Side-chain choices in an antibody against acyl carrier protein

The target is acyl carrier protein, a small acidic protein that carries growing acyl chains during fatty acid synthesis. The site considered here spans several helical segments and an adjoining loop, and the binder is an antibody Fv.

Target: MSDEIAAKVIKIVAEQLNVDEEEVRPDSSFVDDLGADSLDTVELVMALEEAFGIEIPDEDAEKIQTVQQAIDYIASKLD

Starting antibody: VH: QITLKESGPTLVKPTQTLTLTCTFSGFSMSDDLLEVSWIRQPPGKALEWLASILGKNYKYYNPSLKSRLTVTKDTSKNQVVLTMTNMDPVDTATYYCARTENRSFAYWGQGTLVTVSS VL: DIQMTQSPSSLSTSVGDRVTITCRASQDIRKYLAWYQQKPGKAPKLLIYDATTLQSGVASRFSGSGSGTDFTFTISSLQPEDVATYFCQQSKKSPETFGQGTKLEIK

Backbone model:
């Protein structure tokens, strides 16, 4: 379950931030490690919502700053 | 004090499967973003990263070896296990486990030499 | 894969000398470079991470500089116990890759 979520999140992050999948790690920060700006982070959250069929309120989206945090959030909403 | 130690067979025949265990102390793998990695070094040659396991169950493999590698962990025993299938004499190397911090291999085991010979 | 190329491959110098070893990445790795020391028959020891940050417990005569593709490792004043092989490693992109090493000897 979480392995499938992790793989899908990593792929979406790589696509949205225009980086290679091999560069994306669970401990990567979207801003500091992967070079995301504020528009990129908004678009990333929207892509994750669409891909997993969930809603991420703005207050929760603000707390999602790393790949692992995205994985954990999505896992909690799909259970 | 953080320590790691590799254990397993030192002699393996070609085509056999190698199983190595990394036993560690001074830290726990439970639910942290801790990372344990496997690295090997053929005699007189450069180091080669093999695989890592991060946090609960996130696993990364060297693409050139991915079909032959499996990494797992047992949090209750403070162990990480590497399995490498279809061993060949070119796989003769010293095998290390290491704790990764700050994207770097901060703490290393002493290493175990695995010889693959008929 | 990101190729790491070190220079020189070997170096012989005197106690007290300043030692410089370089490492070049085949593509931009930003700060994600580490330096290791390995003595014969021993496991590698991490000296520097994030290109410039000294690992805890490592002597202050060791330092690193650079970013992007070109990195430098320096020993300000060589000591007898510094005889070893030194190598760099990138962690920007999987698979993590290592330089071939620089063997340091004392004249």

All structures are computed models, and all binding outcomes are predictions drawn from them, not measurements. Residues are numbered sequentially along each chain, without a standard antibody scheme. Each variant is built on and compared with the parent, the best design so far.

1. S to Y at light-chain position 94, in CDR-L3, is predicted to bind worse. Both residues make a backbone-to-backbone hydrogen bond with target E22. Tyrosine also packs against target E22 and R25 and hydrogen-bonds to R25, so the contacts do not explain the decline. Serine stays.

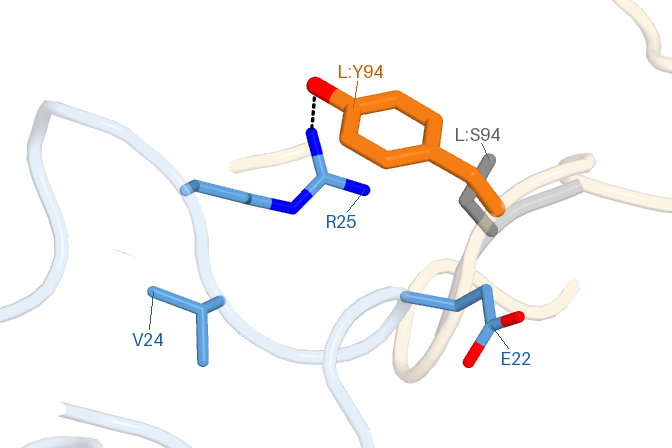
Light-chain S to Y at position 94 near target E22, V24 and R25, with the old side chain gray, the new one orange and target residues blue. Only one of the repeated predictions is pictured each time, with dashes for its possible hydrogen bonds; the text follows the consensus of the predictions, so the two can differ.

2. L to W at heavy-chain position 54, in CDR-H2, is expected to enhance affinity. Leucine rests on target P26 alone, whereas tryptophan lies across R25, P26 and D27, suggesting that a broad ring suits this loop. Nearby, heavy-chain K56 gains a salt bridge to target D72, and heavy-chain N57 loses its hydrogen bond to target D3. This variant becomes the parent.

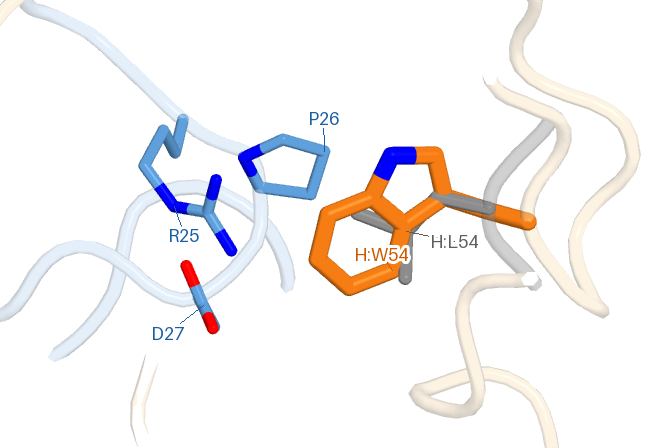
Heavy-chain L to W at position 54, with target R25, P26 and D27.

3. S to G at light-chain position 94 leaves predicted binding about the same. Glycine gives up the packing that serine makes against target E22 in this parent but keeps the backbone hydrogen bond. The serine side chain therefore seems to contribute little, and the parent is retained.

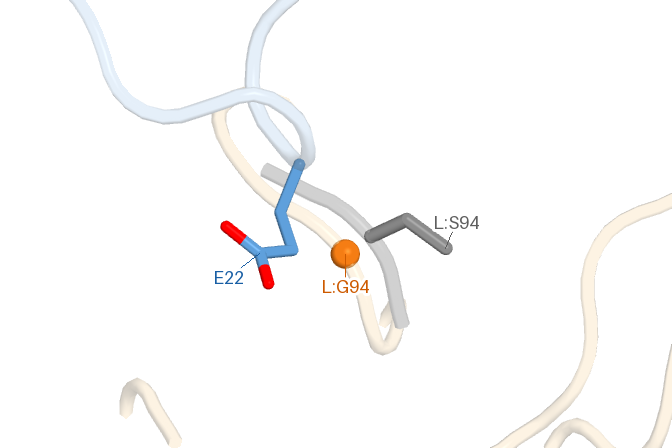
Light-chain S to G at position 94, beside target E22.

4. Y to R at heavy-chain position 58, in CDR-H2, comes out far behind in the prediction. Tyrosine lies against target A6, P26, Q68 and I71 and hydrogen-bonds to Q68. The arginine variant cannot be placed reliably on the target. A flexible, charged side chain is probably a poor replacement for a ring on this largely nonpolar patch.

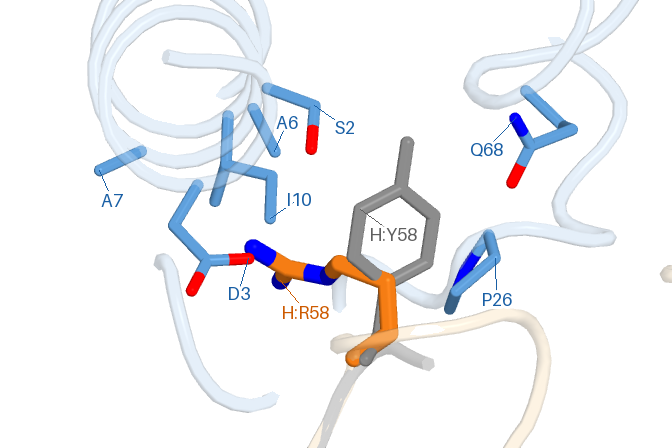
Heavy-chain Y to R at position 58, overlaid on the parent's pose, with target residues including A6, P26 and Q68.

5. Y to K at light-chain position 32, in CDR-L1, is predicted to bind much worse. Tyrosine hydrogen-bonds to target D33, while the lysine model is too uncertain to assign contacts. Although lysine could in principle pair with aspartate, the ring's shape and the placement of its hydroxyl may matter more than charge.

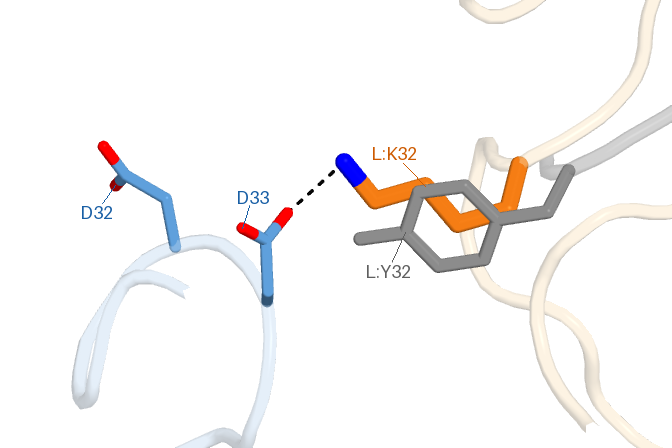
Light-chain Y to K at position 32, with target D32 and D33.

6. R to Q at heavy-chain position 103, in CDR-H3, is expected to reduce affinity. Arginine packs against target R25 despite their like charges and hydrogen-bonds to target S28. Glutamine only grazes target D27, and packing shifts elsewhere, with heavy-chain W54 losing target R25. The lost contacts apparently outweigh any relief from repulsion.

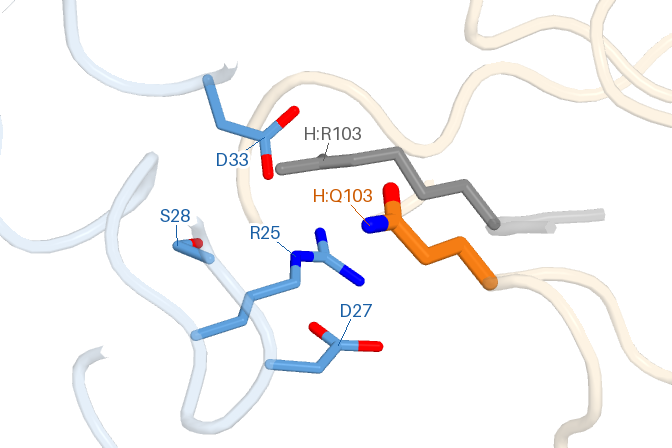
Heavy-chain R to Q at position 103, with target R25, D27, S28 and D33.

7. K to Y at light-chain position 92, in CDR-L3, comes out behind in the prediction. Both side chains pack against target E23, but lysine's salt bridge gives way to a hydrogen bond. The missing charge attraction may account for the cost in this parent.

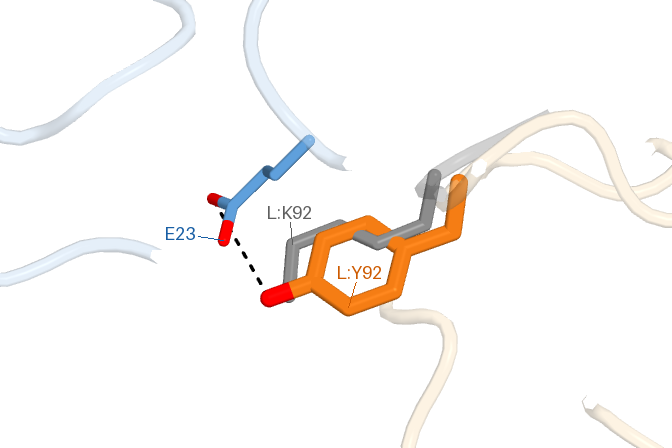
Light-chain K to Y at position 92, beside target E23.

8. With K to N at light-chain position 92, the antibody is predicted to bind worse. The shorter, neutral asparagine hydrogen-bonds to target E23 but lacks both the packing and the salt bridge. Lysine stays.

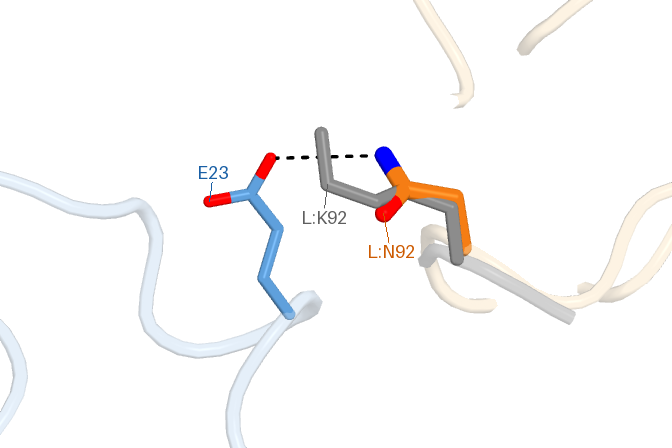
Light-chain K to N at position 92, beside target E23.

9. K to E at light-chain position 93, in CDR-L3, is expected to reduce affinity sharply. Lysine sits against target D20, E22 and E23, forming a salt bridge with D20. No dependable arrangement emerges for the glutamate variant, plausibly because this acidic cluster repels another negative charge.

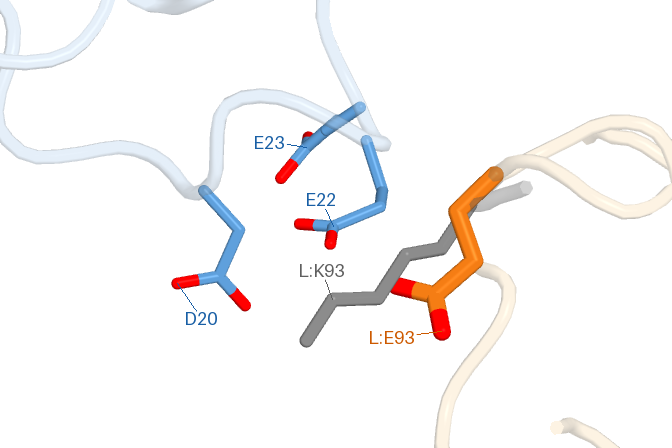
Light-chain K to E at position 93, with target D20, E22 and E23.

10. K to V at heavy-chain position 56, in CDR-H2, comes out far ahead in the prediction. Lysine's salt bridge to target D72 is exchanged for valine packing against target A6 and Q68. Heavy-chain N57 now rests on target D3, and heavy-chain Y58 gains target A7 and I10 while leaving I71. A compact nonpolar residue may let the whole loop settle against the helices, which seems worth more than the ion pair. This variant becomes the parent, carrying heavy-chain W54 and V56.

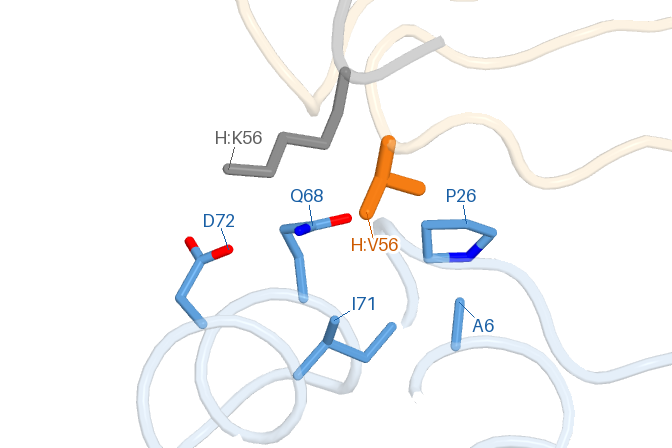
Heavy-chain K to V at position 56, with target A6, P26, Q68, I71 and D72.

11. D to S at heavy-chain position 32, in CDR-H1, comes out roughly level in the prediction. Aspartate lies near the like-charged target D72, whereas serine hydrogen-bonds to target Q68 and D72 and packs against Q68. Heavy-chain V56 also shifts from target A6 to P26. The local chemistry looks more favorable but brings no clear net benefit, so aspartate stays.

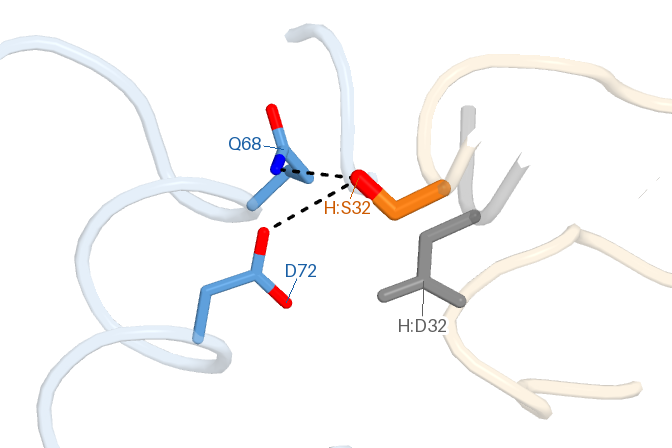
Heavy-chain D to S at position 32, with target Q68 and D72.

12. S to V at light-chain position 94 is predicted to bind worse. Valine keeps both the backbone hydrogen bond and the packing with target E22, so the contacts offer no explanation.

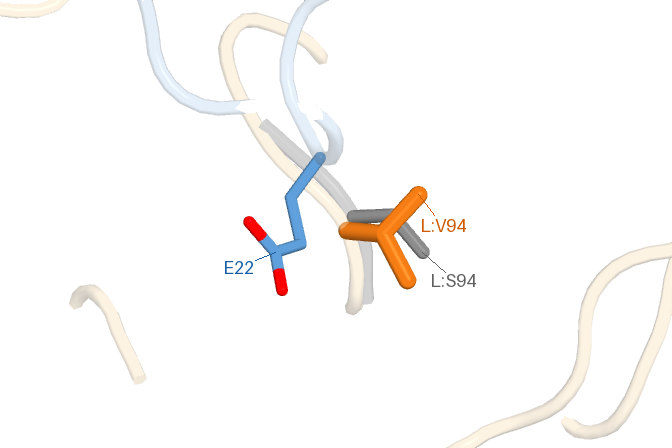
Light-chain S to V at position 94, beside target E22.

13. R to K at light-chain position 30, in CDR-L1, is expected to reduce affinity greatly. Arginine hydrogen-bonds to the backbone of target D32 and D33, while lysine hardly reaches D33. Because the substitution preserves charge, the likely difference is the reach and hydrogen-bonding geometry of arginine's guanidinium group.

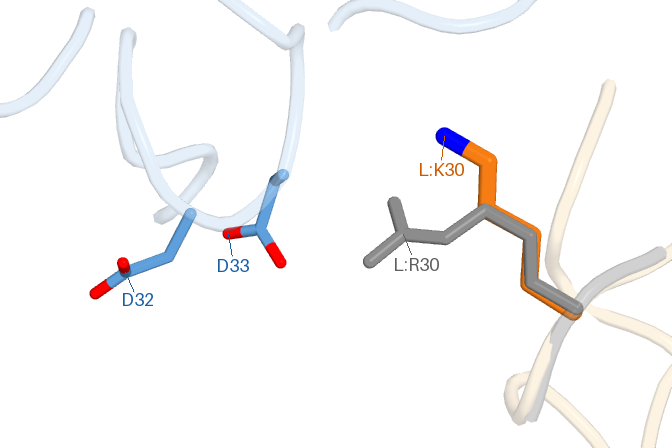
Light-chain R to K at position 30, with target D32 and D33.

14. S to P at light-chain position 94 comes out far behind in the prediction. Proline still packs against target E22, but the backbone hydrogen bond disappears, consistent with proline having no amide hydrogen to donate. Light-chain K93 also loses its packing against target E22, and heavy-chain V56 leaves target Q68. The missing bond probably explains much of the cost.

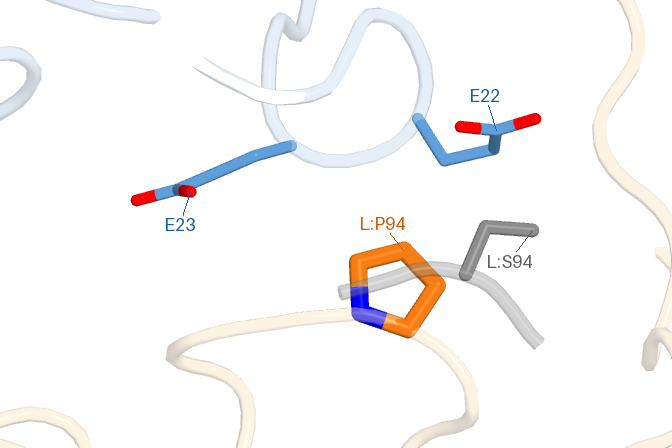
Light-chain S to P at position 94, with target E22 and E23.

15. With W to N at heavy-chain position 54, the antibody is predicted to bind much worse. Tryptophan covers target R25, P26 and D27, whereas the asparagine variant yields no trustworthy complex. Together with the leucine comparison, this suggests that the position needs a large, mostly nonpolar surface.

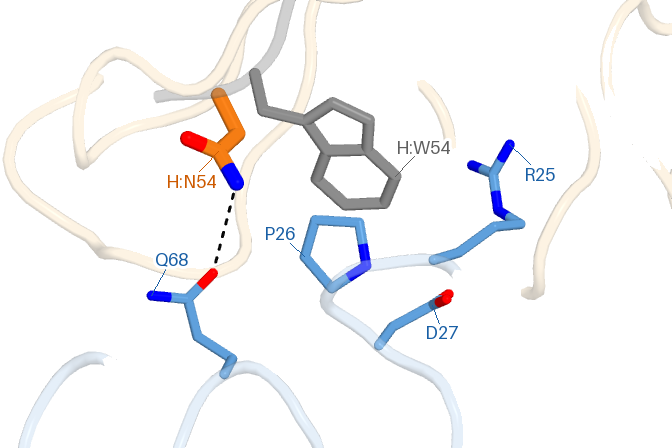
Heavy-chain W to N at position 54, with target R25, P26, D27 and Q68.

16. K to E at light-chain position 92 is expected to reduce affinity by a wide margin. The substitution puts an acid where lysine formed a salt bridge with target E23. Repulsion is a reasonable inference, though the variant's placement is too uncertain to show it.

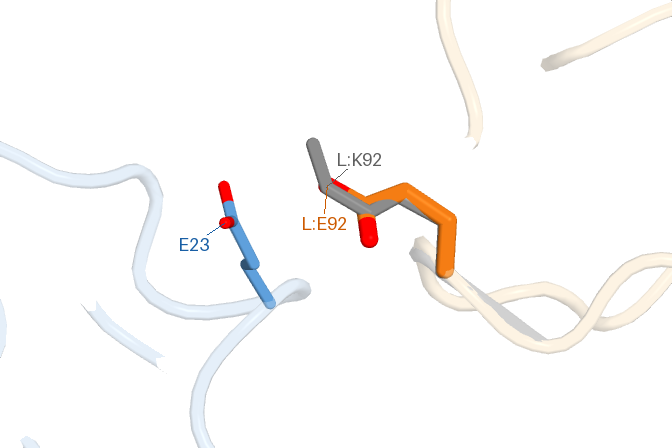
Light-chain K to E at position 92, overlaid on the parent's pose beside target E23.

17. K to N at light-chain position 92, now in the parent carrying heavy-chain V56, is predicted to bind about equally well. Asparagine loses the salt bridge and only brushes target E22 and E23. Among other shifts, light-chain K93 gains packing against target E23, and heavy-chain V56 trades target A6 for P26 and I71. These adjustments may offset a loss that was costly in variant 8. The parent keeps lysine.

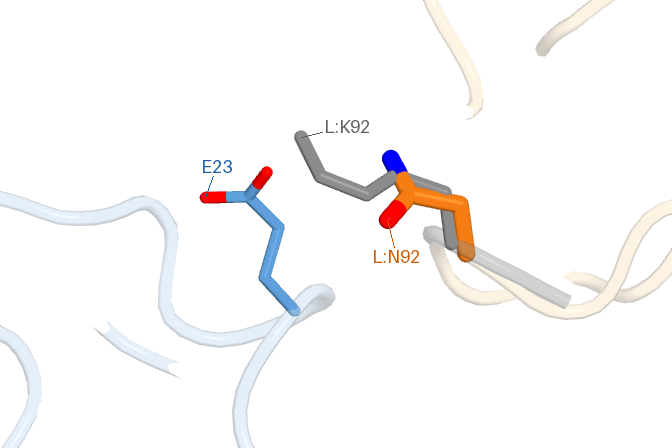
Light-chain K to N at position 92, shown with target E23.

18. S to Y at light-chain position 94, now alongside heavy-chain W54 and V56, is predicted to bind better. Tyrosine preserves serine's backbone bond and packing with target E22, and adds packing and a hydrogen bond with target R25. Heavy-chain Y60 gains a hydrogen bond to the backbone of target V24 and takes over target P26 from heavy-chain Y58, while heavy-chain V56 reaches target S2. The new tyrosine's own contacts match those in variant 1, so the opposite outcome probably reflects the surrounding interface. The substitution is kept.

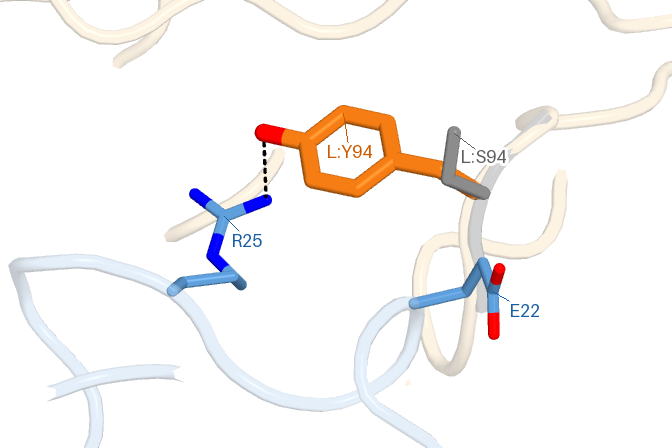
Light-chain S to Y at position 94, with target E22 and R25.

Variant 18 is the best design overall, combining heavy-chain W54 and V56 with light-chain Y94. It is predicted to bind far better than the starting antibody, and its interface is modeled with confidence.

Final antibody: VH: QITLKESGPTLVKPTQTLTLTCTFSGFSMSDDLLEVSWIRQPPGKALEWLASIWGVNYKYYNPSLKSRLTVTKDTSKNQVVLTMTNMDPVDTATYYCARTENRSFAYWGQGTLVTVSS VL: DIQMTQSPSSLSTSVGDRVTITCRASQDIRKYLAWYQQKPGKAPKLLIYDATTLQSGVASRFSGSGSGTDFTFTISSLQPEDVATYFCQQSKKYPETFGQGTKLEIK

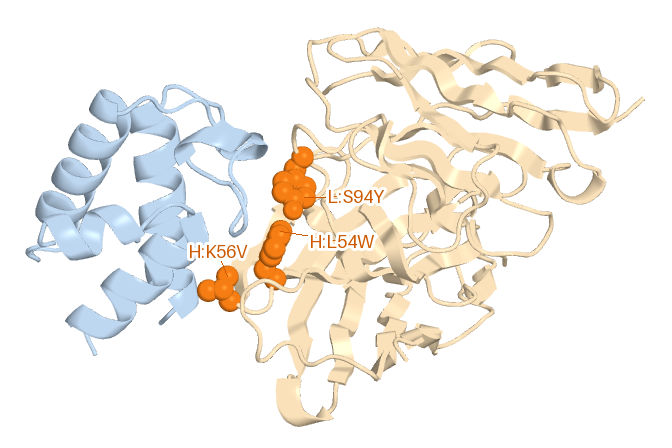
The final complex, with the target pale blue, the antibody pale orange and side chains that differ from the start as orange spheres.

On the heavy chain, the predictions favor nonpolar packing from CDR-H2: a broad aromatic at position 54 over target R25 to D27, a compact valine at 56 against target A6 and Q68, and tyrosine at 58 on target A6, A7 and I10. They also favor surrounding target R25, which forms salt bridges with heavy-chain E35 and light-chain E96 and packs against heavy-chain R103.

On the light chain, they favor specific partners for the target's acidic residues: arginine at position 30 for the backbone of target D32 and D33, tyrosine at 32 for target D33, and lysines at 92 and 93 for the cluster of target D20, E22 and E23. Asparagine can serve at 92 in some settings. Position 94 needs a backbone able to hydrogen-bond to target E22, and tyrosine there helps in the design carrying heavy-chain W54 and V56.

The predictions argue most strongly against glutamate at light-chain 92 or 93, proline at light-chain 94, lysine at light-chain 30 or 32, and replacing the rings at heavy-chain 54 or 58 with polar or charged side chains. Even on this acidic target, positive charge appears to be no substitute for fit, and a substitution's value can change with its parent.